Designing a minibinder against an IS110 family transposase

The starting design was a 94-residue minibinder directed at an IS110 family transposase from Streptococcus suis, possibly a single domain of that protein.

Target sequence: MFHFTTLFIGMDVHKESFSLCYYDMMANQFKHSTKVGPNVSYIVNYVNELRRLYGQDAEVLCGYEAGCLGFTLYHQLQAHGIPCIVMAPTTVMKEGSKRVKTDKKDAAQLAKALAFRSYRPVHIPTVEDEQVKEYIRMRTDHKVALKKIKQQILAFCLRHDFRYTEGSSNWTQKHVRWLRSLNPDGLYAEILTEHLIIYEKLVGQIERYDARIE

Starting binder: GSKIVKSRLATIEAYDKNGNVVEKVNVRIQQDEKGRVRVKVTAKKKGEKPKKMKLPGPDKYKEIEDAVVAALQQLAKKYKGKKVKLELTKMEPN

Computed backbone of the complex, before any changes:
Amino acid sequence: MFHFTTLFIGMDVHKESFSLCYYDMMANQFKHSTKVGPNVSYIVNYVNELRRLYGQDAEVLCGYEAGCLGFTLYHQLQAHGIPCIVMAPTTVMKEGSKRVKTDKKDAAQLAKALAFRSYRPVHIPTVEDEQVKEYIRMRTDHKVALKKIKQQILAFCLRHDFRYTEGSSNWTQKHVRWLRSLNPDGLYAEILTEHLIIYEKLVGQIERYDARIE
Amino acid sequence: GSKIVKSRLATIEAYDKNGNVVEKVNVRIQQDEKGRVRVKVTAKKKGEKPKKMKLPGPDKYKEIEDAVVAALQQLAKKYKGKKVKLELTKMEPN
Repeated sequence: MFHFTTLFIGMDVHKESFSLCYYDMMANQFKHSTKVGPNVSYIVNYVNELRRLYGQDAEVLCGYEAGCLGFTLYHQLQAHGIPCIVMAPTTVMKEGSKRVKTDKKDAAQLAKALAFRSYRPVHIPTVEDEQVKEYIRMRTDHKVALKKIKQQILAFCLRHDFRYTEGSSNWTQKHVRWLRSLNPDGLYAEILTEHLIIYEKLVGQIERYDARIE
Repeated sequence: GSKIVKSRLATIEAYDKNGNVVEKVNVRIQQDEKGRVRVKVTAKKKGEKPKKMKLPGPDKYKEIEDAVVAALQQLAKKYKGKKVKLELTKMEPN
């Protein structure tokens, strides 16, 4: 529940700028619209200015749509003691219970949505949970890279008529030993070696990631 | 009647100089599926029974948010110069 004196601040957040707006519910007016650089310090300054104008004990609530900045801004605002709501993106509650995807909301629309609770909040993971998610994302990205290097090595072998016939399964120890045993002419040997270096590095890293996740 | 699809409850508490609540006002604003807005206001002064209040005008708005603002603006005039606390609650439709 929000107090009547709460300052509702909508934030239209982009990687290059923040657009800020205060909705004065009692006056039914949008006030102090501004565009600032993409740094939490500008939001802190904006809040401080509003408190100078409307009272140092004024309660504040900021809000933005989840997007490219994720939850970093939320955590930064929490560190400054500024309460913040992260809203589900591009969702507007229409008359009745019907949910309709709409146009991008600007800072004024977000400020008004805060005041009337016309939003769906997003669950904010802990910093620790976000760190775990990023570690898993790194592992997934490196698995994709491993798949790509495997495809590149196989394509190289196909282009140069190197055929693996000693076994039926690729990427076994036997297959990798066979790849290392190839003796292509000149620069092709160097190219294959560089590919295999990347392959072996990625395999080792993914094994390290798997051991760490357990 | 018609089903209520939107509802808001505003609670206003007025205080004396010692921080004691001297009056509590509940404003219920409801909108049905036909878009009609109803406003019910109850005021209770300390030591008295609750009384209904008339608050004309907010029921004319098509959007419930505008009706809420109109109701709050009228009440703000009534309590001008007094310390008040306002809470607004979004109620799910029945």

The binder met the target with its first helix and fourth strand. From the helix, Glu65, Val68 and Val69 rested on the target's Phe116, with Val69 also reaching Asn28. Leu72 lay against the target's Met26, whose backbone formed a hydrogen bond with the binder's Gln73. From the strand and the loop before it, Val84 and Leu86 met the target's Phe4, Leu88 its Phe116, and Lys90 its Arg117.

All structures, and all verdicts on whether binding grew stronger, weaker or stayed the same, came from computation rather than measurement. Each candidate was built from and compared with the parent sequence, the best design up to that point.

1. E65I+L72R altered two helix residues that touched the target's Phe116 and Met26, respectively. The pair was predicted to impair binding, and no reliable pose emerged. Arginine may have suited the greasy methionine poorly, although either replacement could have been responsible. The parent sequence was kept.

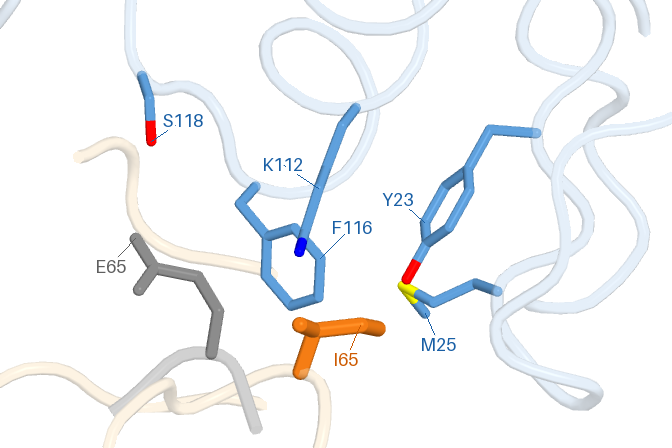
E65I, with the candidate laid onto the earlier pose near the target's Tyr23, Met25, Lys112 and Phe116; the old side chain is gray, the new one orange and target residues blue. In every panel, a dashed line is a polar contact in that particular model; some don't hold up in repeat predictions, and the text doesn't count them.

2. K90R exchanged the lysine lying against the target's Arg117 for another long, basic residue. Predicted affinity held roughly steady, so it was not adopted. Arg90 kept that contact, as might be expected from its similar chemistry. Elsewhere, the binder's Arg8 gained hydrogen bonds to the target's Ser118 and Phe116 backbone, while Val84 lost its packing on Phe4.

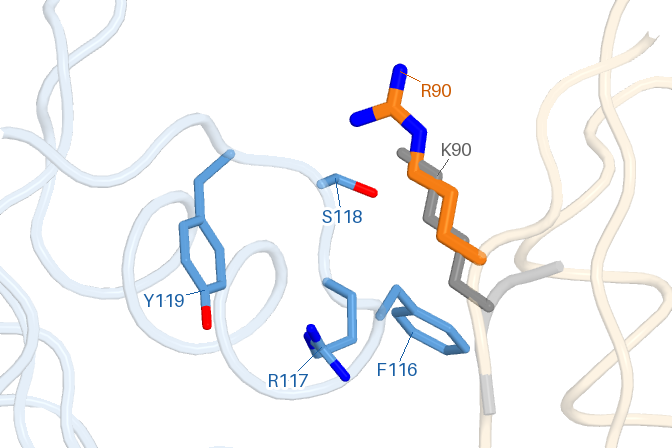
K90R beside the target's Phe116, Arg117, Ser118 and Tyr119.

3. V68N+K90E replaced the valine on the target's Phe116 and the lysine on its Arg117. Predicted affinity fell sharply, and the candidate was dropped. The binder could not be placed with confidence. A polar amide was plausibly a poor partner for the aromatic ring, but the charge reversal at position 90 may also have mattered.

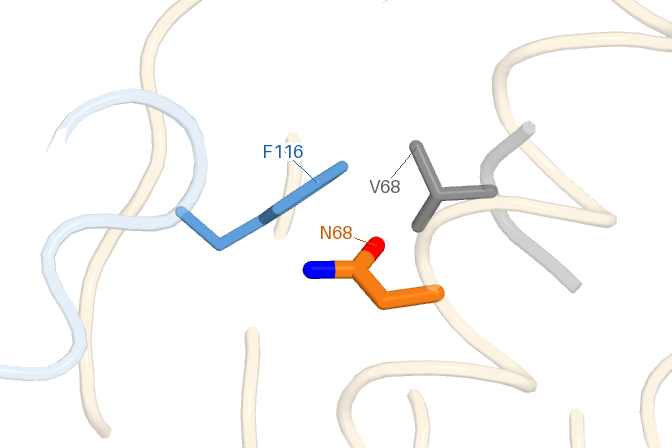
V68N beside the target's Phe116.

4. R8M changed a first-strand arginine that only grazed the target's Phe116 and Ser118. The candidate performed about as well as the parent sequence in silico and was set aside. Met8 did settle against Phe116, but a nonpolar contact at this edge apparently added little.

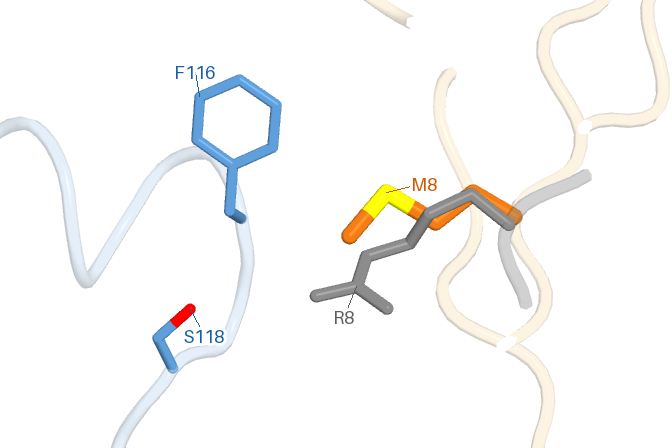
R8M near the target's Phe116 and Ser118.

5. E65L+A76S replaced the glutamate on the target's Phe116 and an alanine that brushed its Met26. This combination was expected to reduce affinity and went no further. It gave no dependable pose. Leucine removed a charge, while serine added polarity and is less favorable in helices; their effects could not be separated.

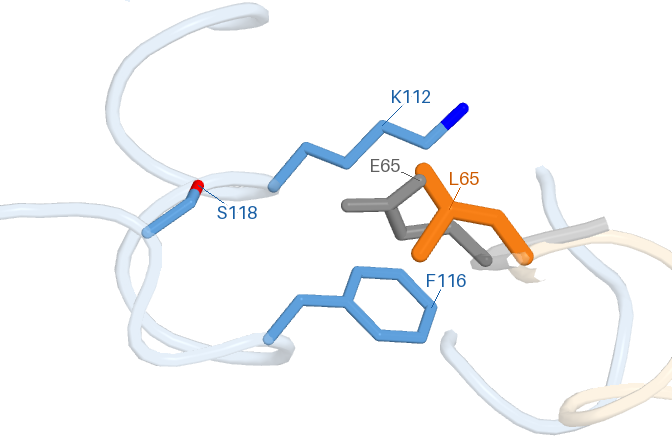
E65L near the target's Lys112, Phe116 and Ser118.

6. V5A shortened a first-strand residue with no lasting target contact. Predicted binding was essentially unchanged, and the parent sequence stood. Ala5 also stayed clear of the target. The shifts at the binder's Arg8 and Val84 seen with K90R recurred, suggesting that they were not specific to either replacement.

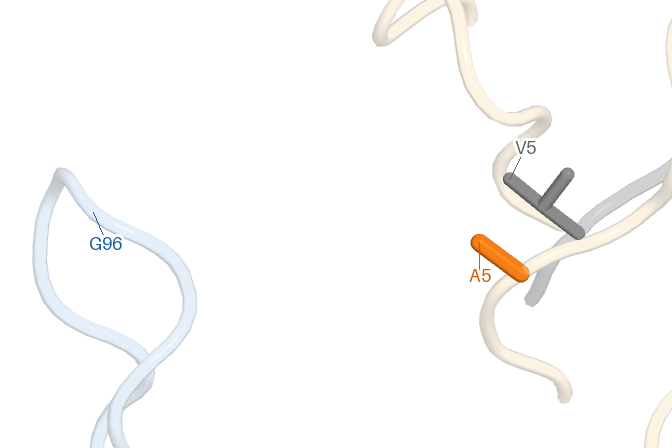
V5A with the target's Gly96.

7. A76G removed the methyl group that lightly touched the target's Met26. The candidate underperformed in silico and was discarded. Its placement became uncertain. Glycine offers no side chain for packing and tends to loosen helices, so either effect could explain the loss. Both might also have applied, in part, to the earlier serine.

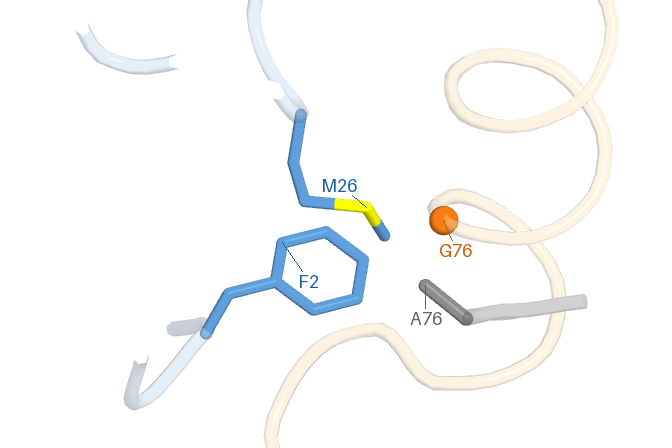
A76G near the target's Phe2 and Met26.

8. N20K put a positive charge on a binder loop that lay away from the target. Predicted affinity barely moved, and the replacement was not retained. Lys20 found no partner, probably being too distant. The binder's Arg8 again bonded to the Phe116 backbone, and Val84 eased off Phe4.

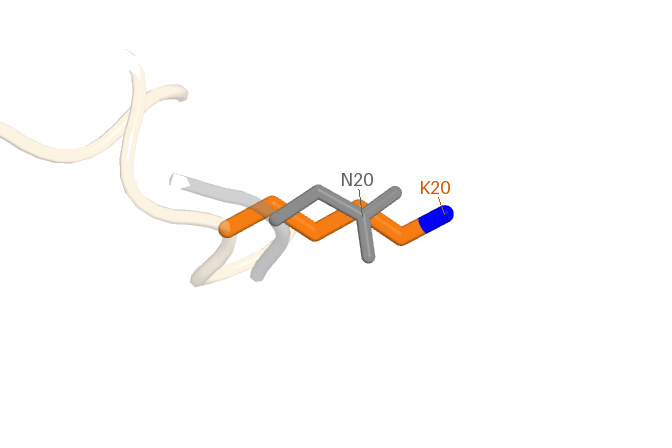
N20K, with no target residue close enough to draw.

9. E87D shortened a fourth-strand glutamate that had no steady hold on the target. It was expected to preserve affinity, leaving the parent sequence in place. Asp87 kept the negative charge and likewise made no lasting contact, so side-chain length alone seemed unimportant.

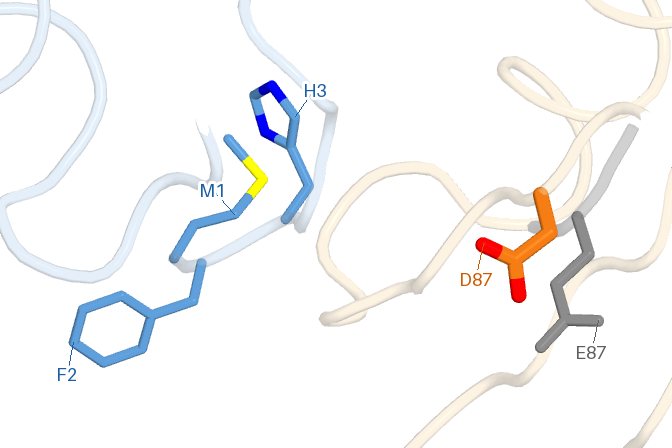
E87D near the target's Met1, Phe2 and His3.

10. E87S swapped the same unengaged glutamate for a small, neutral residue. Again the prediction was about level, and nothing was carried forward. Ser87 did not engage the target, and the familiar shifts at the binder's Arg8 and Val84 returned. Simply removing the negative charge appeared to offer no advantage.

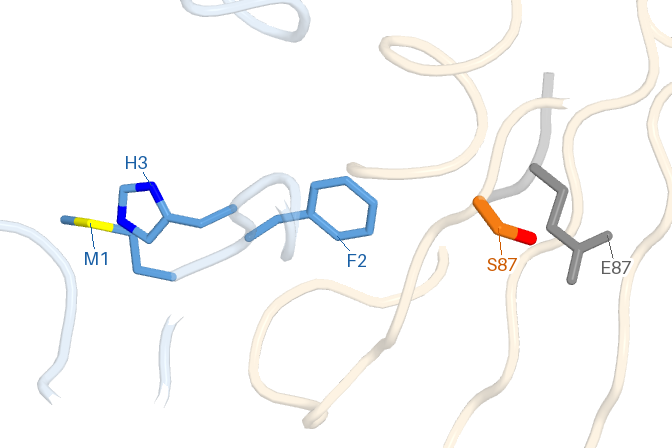
E87S near the target's Met1, Phe2 and His3.

11. E65W+L86R replaced the residues packed against the target's Phe116 and Phe4, respectively. The pair was predicted to impair binding severely and was rejected. No trustworthy pose remained. Tryptophan may have crowded its site, or arginine may have spoiled a hydrophobic contact. Every candidate that made position 65 nonpolar had fared poorly, but each carried another replacement too.

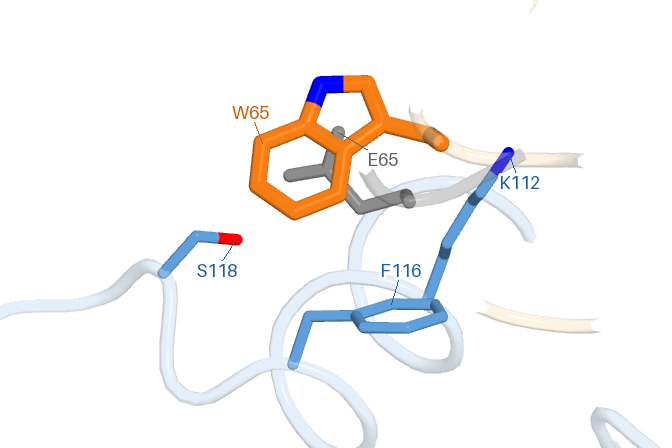
E65W near the target's Lys112, Phe116 and Ser118.

12. E87K reversed the charge of the glutamate at position 87, which lacked a stable target contact. Predicted affinity rose, and this became the parent sequence. Lys87 itself had no steady partner in this model, although the binder's Met91 now packed on the target's Phe116 and Val84 loosened from Phe4. Since aspartate and serine had made no difference, the positive charge may have helped, but the contacts did not establish how.

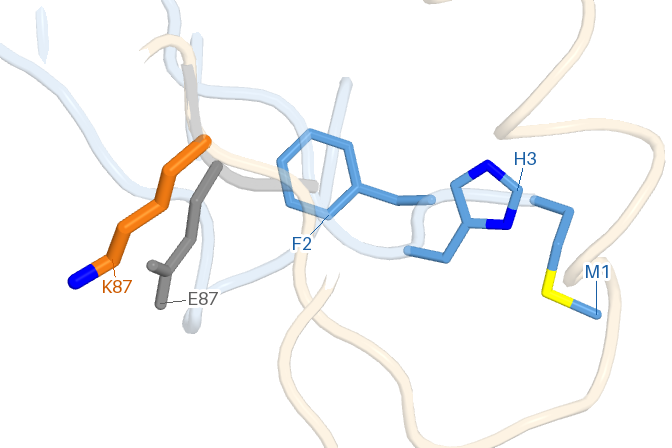
E87K near the target's Met1, Phe2 and His3.

13. V69F enlarged the valine that sat on the target's Asn28 and Phe116. It was expected to reduce affinity, so the parent sequence kept its valine. Phe69 lay along the target's Met26, Ala27 and Asn28 but no longer touched Phe116. The ring was probably too large for the valine's niche, and its new contacts did not seem to compensate.

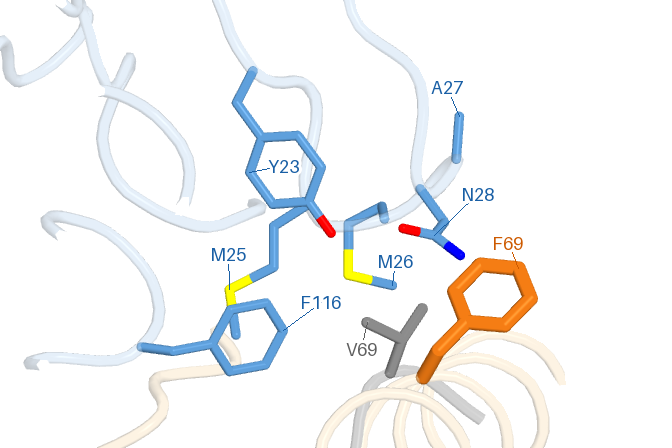
V69F among the target's Tyr23, Met25, Met26, Ala27, Asn28 and Phe116.

14. V68D+L88F changed two residues on the target's Phe116; Leu88 also touched Met25 and hydrogen-bonded through its backbone to Arg117. The candidate underperformed badly in silico and was abandoned. It yielded no convincing pose. Like the earlier asparagine, aspartate put a polar group against the ring, a likely liability, though the extra bulk at position 88 could also have contributed.

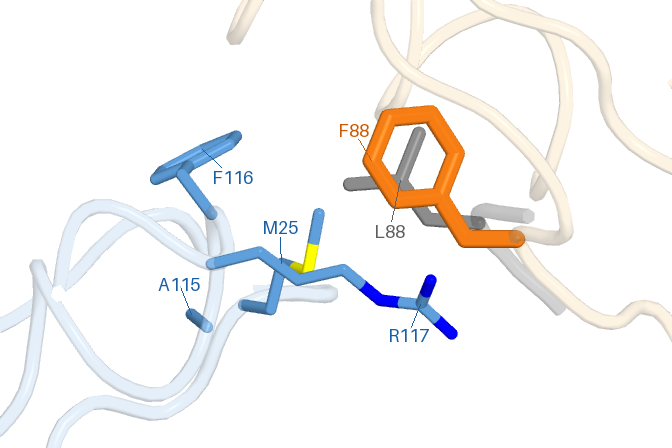
L88F, with the candidate laid onto the earlier pose near the target's Met25, Ala115, Phe116 and Arg117.

15. V25I+V84A enlarged a second-strand valine with no steady target contact and trimmed a loop valine that by now only skimmed the target's Phe4. Predicted affinity rose greatly, and both replacements entered the parent sequence. Ile25 stayed off the target, Ala84 brushed its His3 and Phe4, and the binder's Leu86 gained a backbone-to-backbone hydrogen bond with Phe4. The smaller alanine may have let the chains approach, or isoleucine may have adjusted the binder's own packing; neither was tried alone.

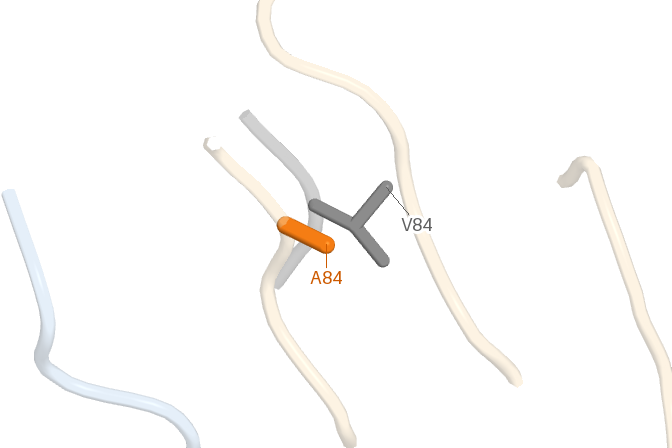
V84A, with the old binder laid onto the new pose and no target residue close enough to draw.

16. V39A trimmed a third-strand valine that made no consistent target contact. It was expected to enhance affinity and was carried forward. Ala39 remained out of contact, but the binder's Glu63 gained a salt bridge with the target's Lys112. The effect was presumably indirect, perhaps a small repacking within the binder.

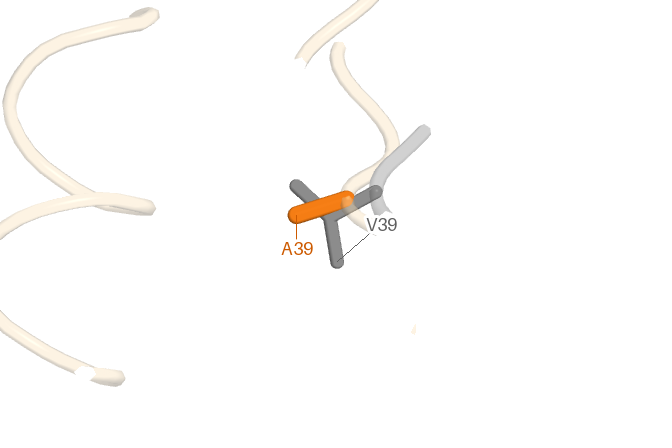
V39A, with no target residue close enough to draw.

The best design overall carried V25I+V39A+V84A+E87K. It far outperformed the starting design in silico, and its interface was predicted with confidence.

Final binder: GSKIVKSRLATIEAYDKNGNVVEKINVRIQQDEKGRVRAKVTAKKKGEKPKKMKLPGPDKYKEIEDAVVAALQQLAKKYKGKKAKLKLTKMEPN

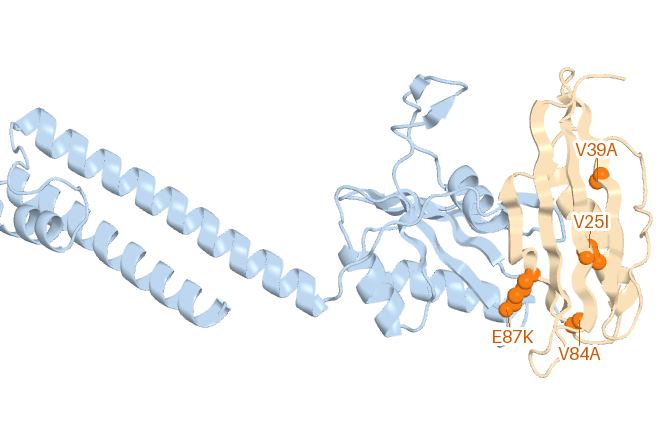
The whole final complex, with the target pale blue, the binder pale orange and side chains that differ from the start shown as orange spheres.

Taken together, the predictions favored a mostly nonpolar cradle for the target's Phe116, formed by the binder's Val68, Val69, Leu88 and Met91 alongside Glu65. They also favored Leu72 against the target's Met25 and Met26, and a small, helix-friendly Ala76 against Met26 and Phe4. At the target's N-terminus, the preferred design paired the backbone of Leu86 with Phe4, while Lys83 and Lys85 lay against Phe2.

Around these patches, the favored model had complementary polar groups. The binder's Glu63 formed a salt bridge with the target's Lys112, and Lys87 now formed one with Glu59. Asp66 hydrogen-bonded to the target's Asn28, and Gln73 to its Met26 backbone.

The clearest things to avoid, by prediction, were phenylalanine at binder position 69 and glycine at 76. Polar or charged residues at 68, 72 and 86, nonpolar ones at 65, glutamate at 90 and extra bulk at 88 were suspect, but appeared only in pairs. The predictions favored leaving the central contacts intact and making modest replacements at the rim or within the binder itself.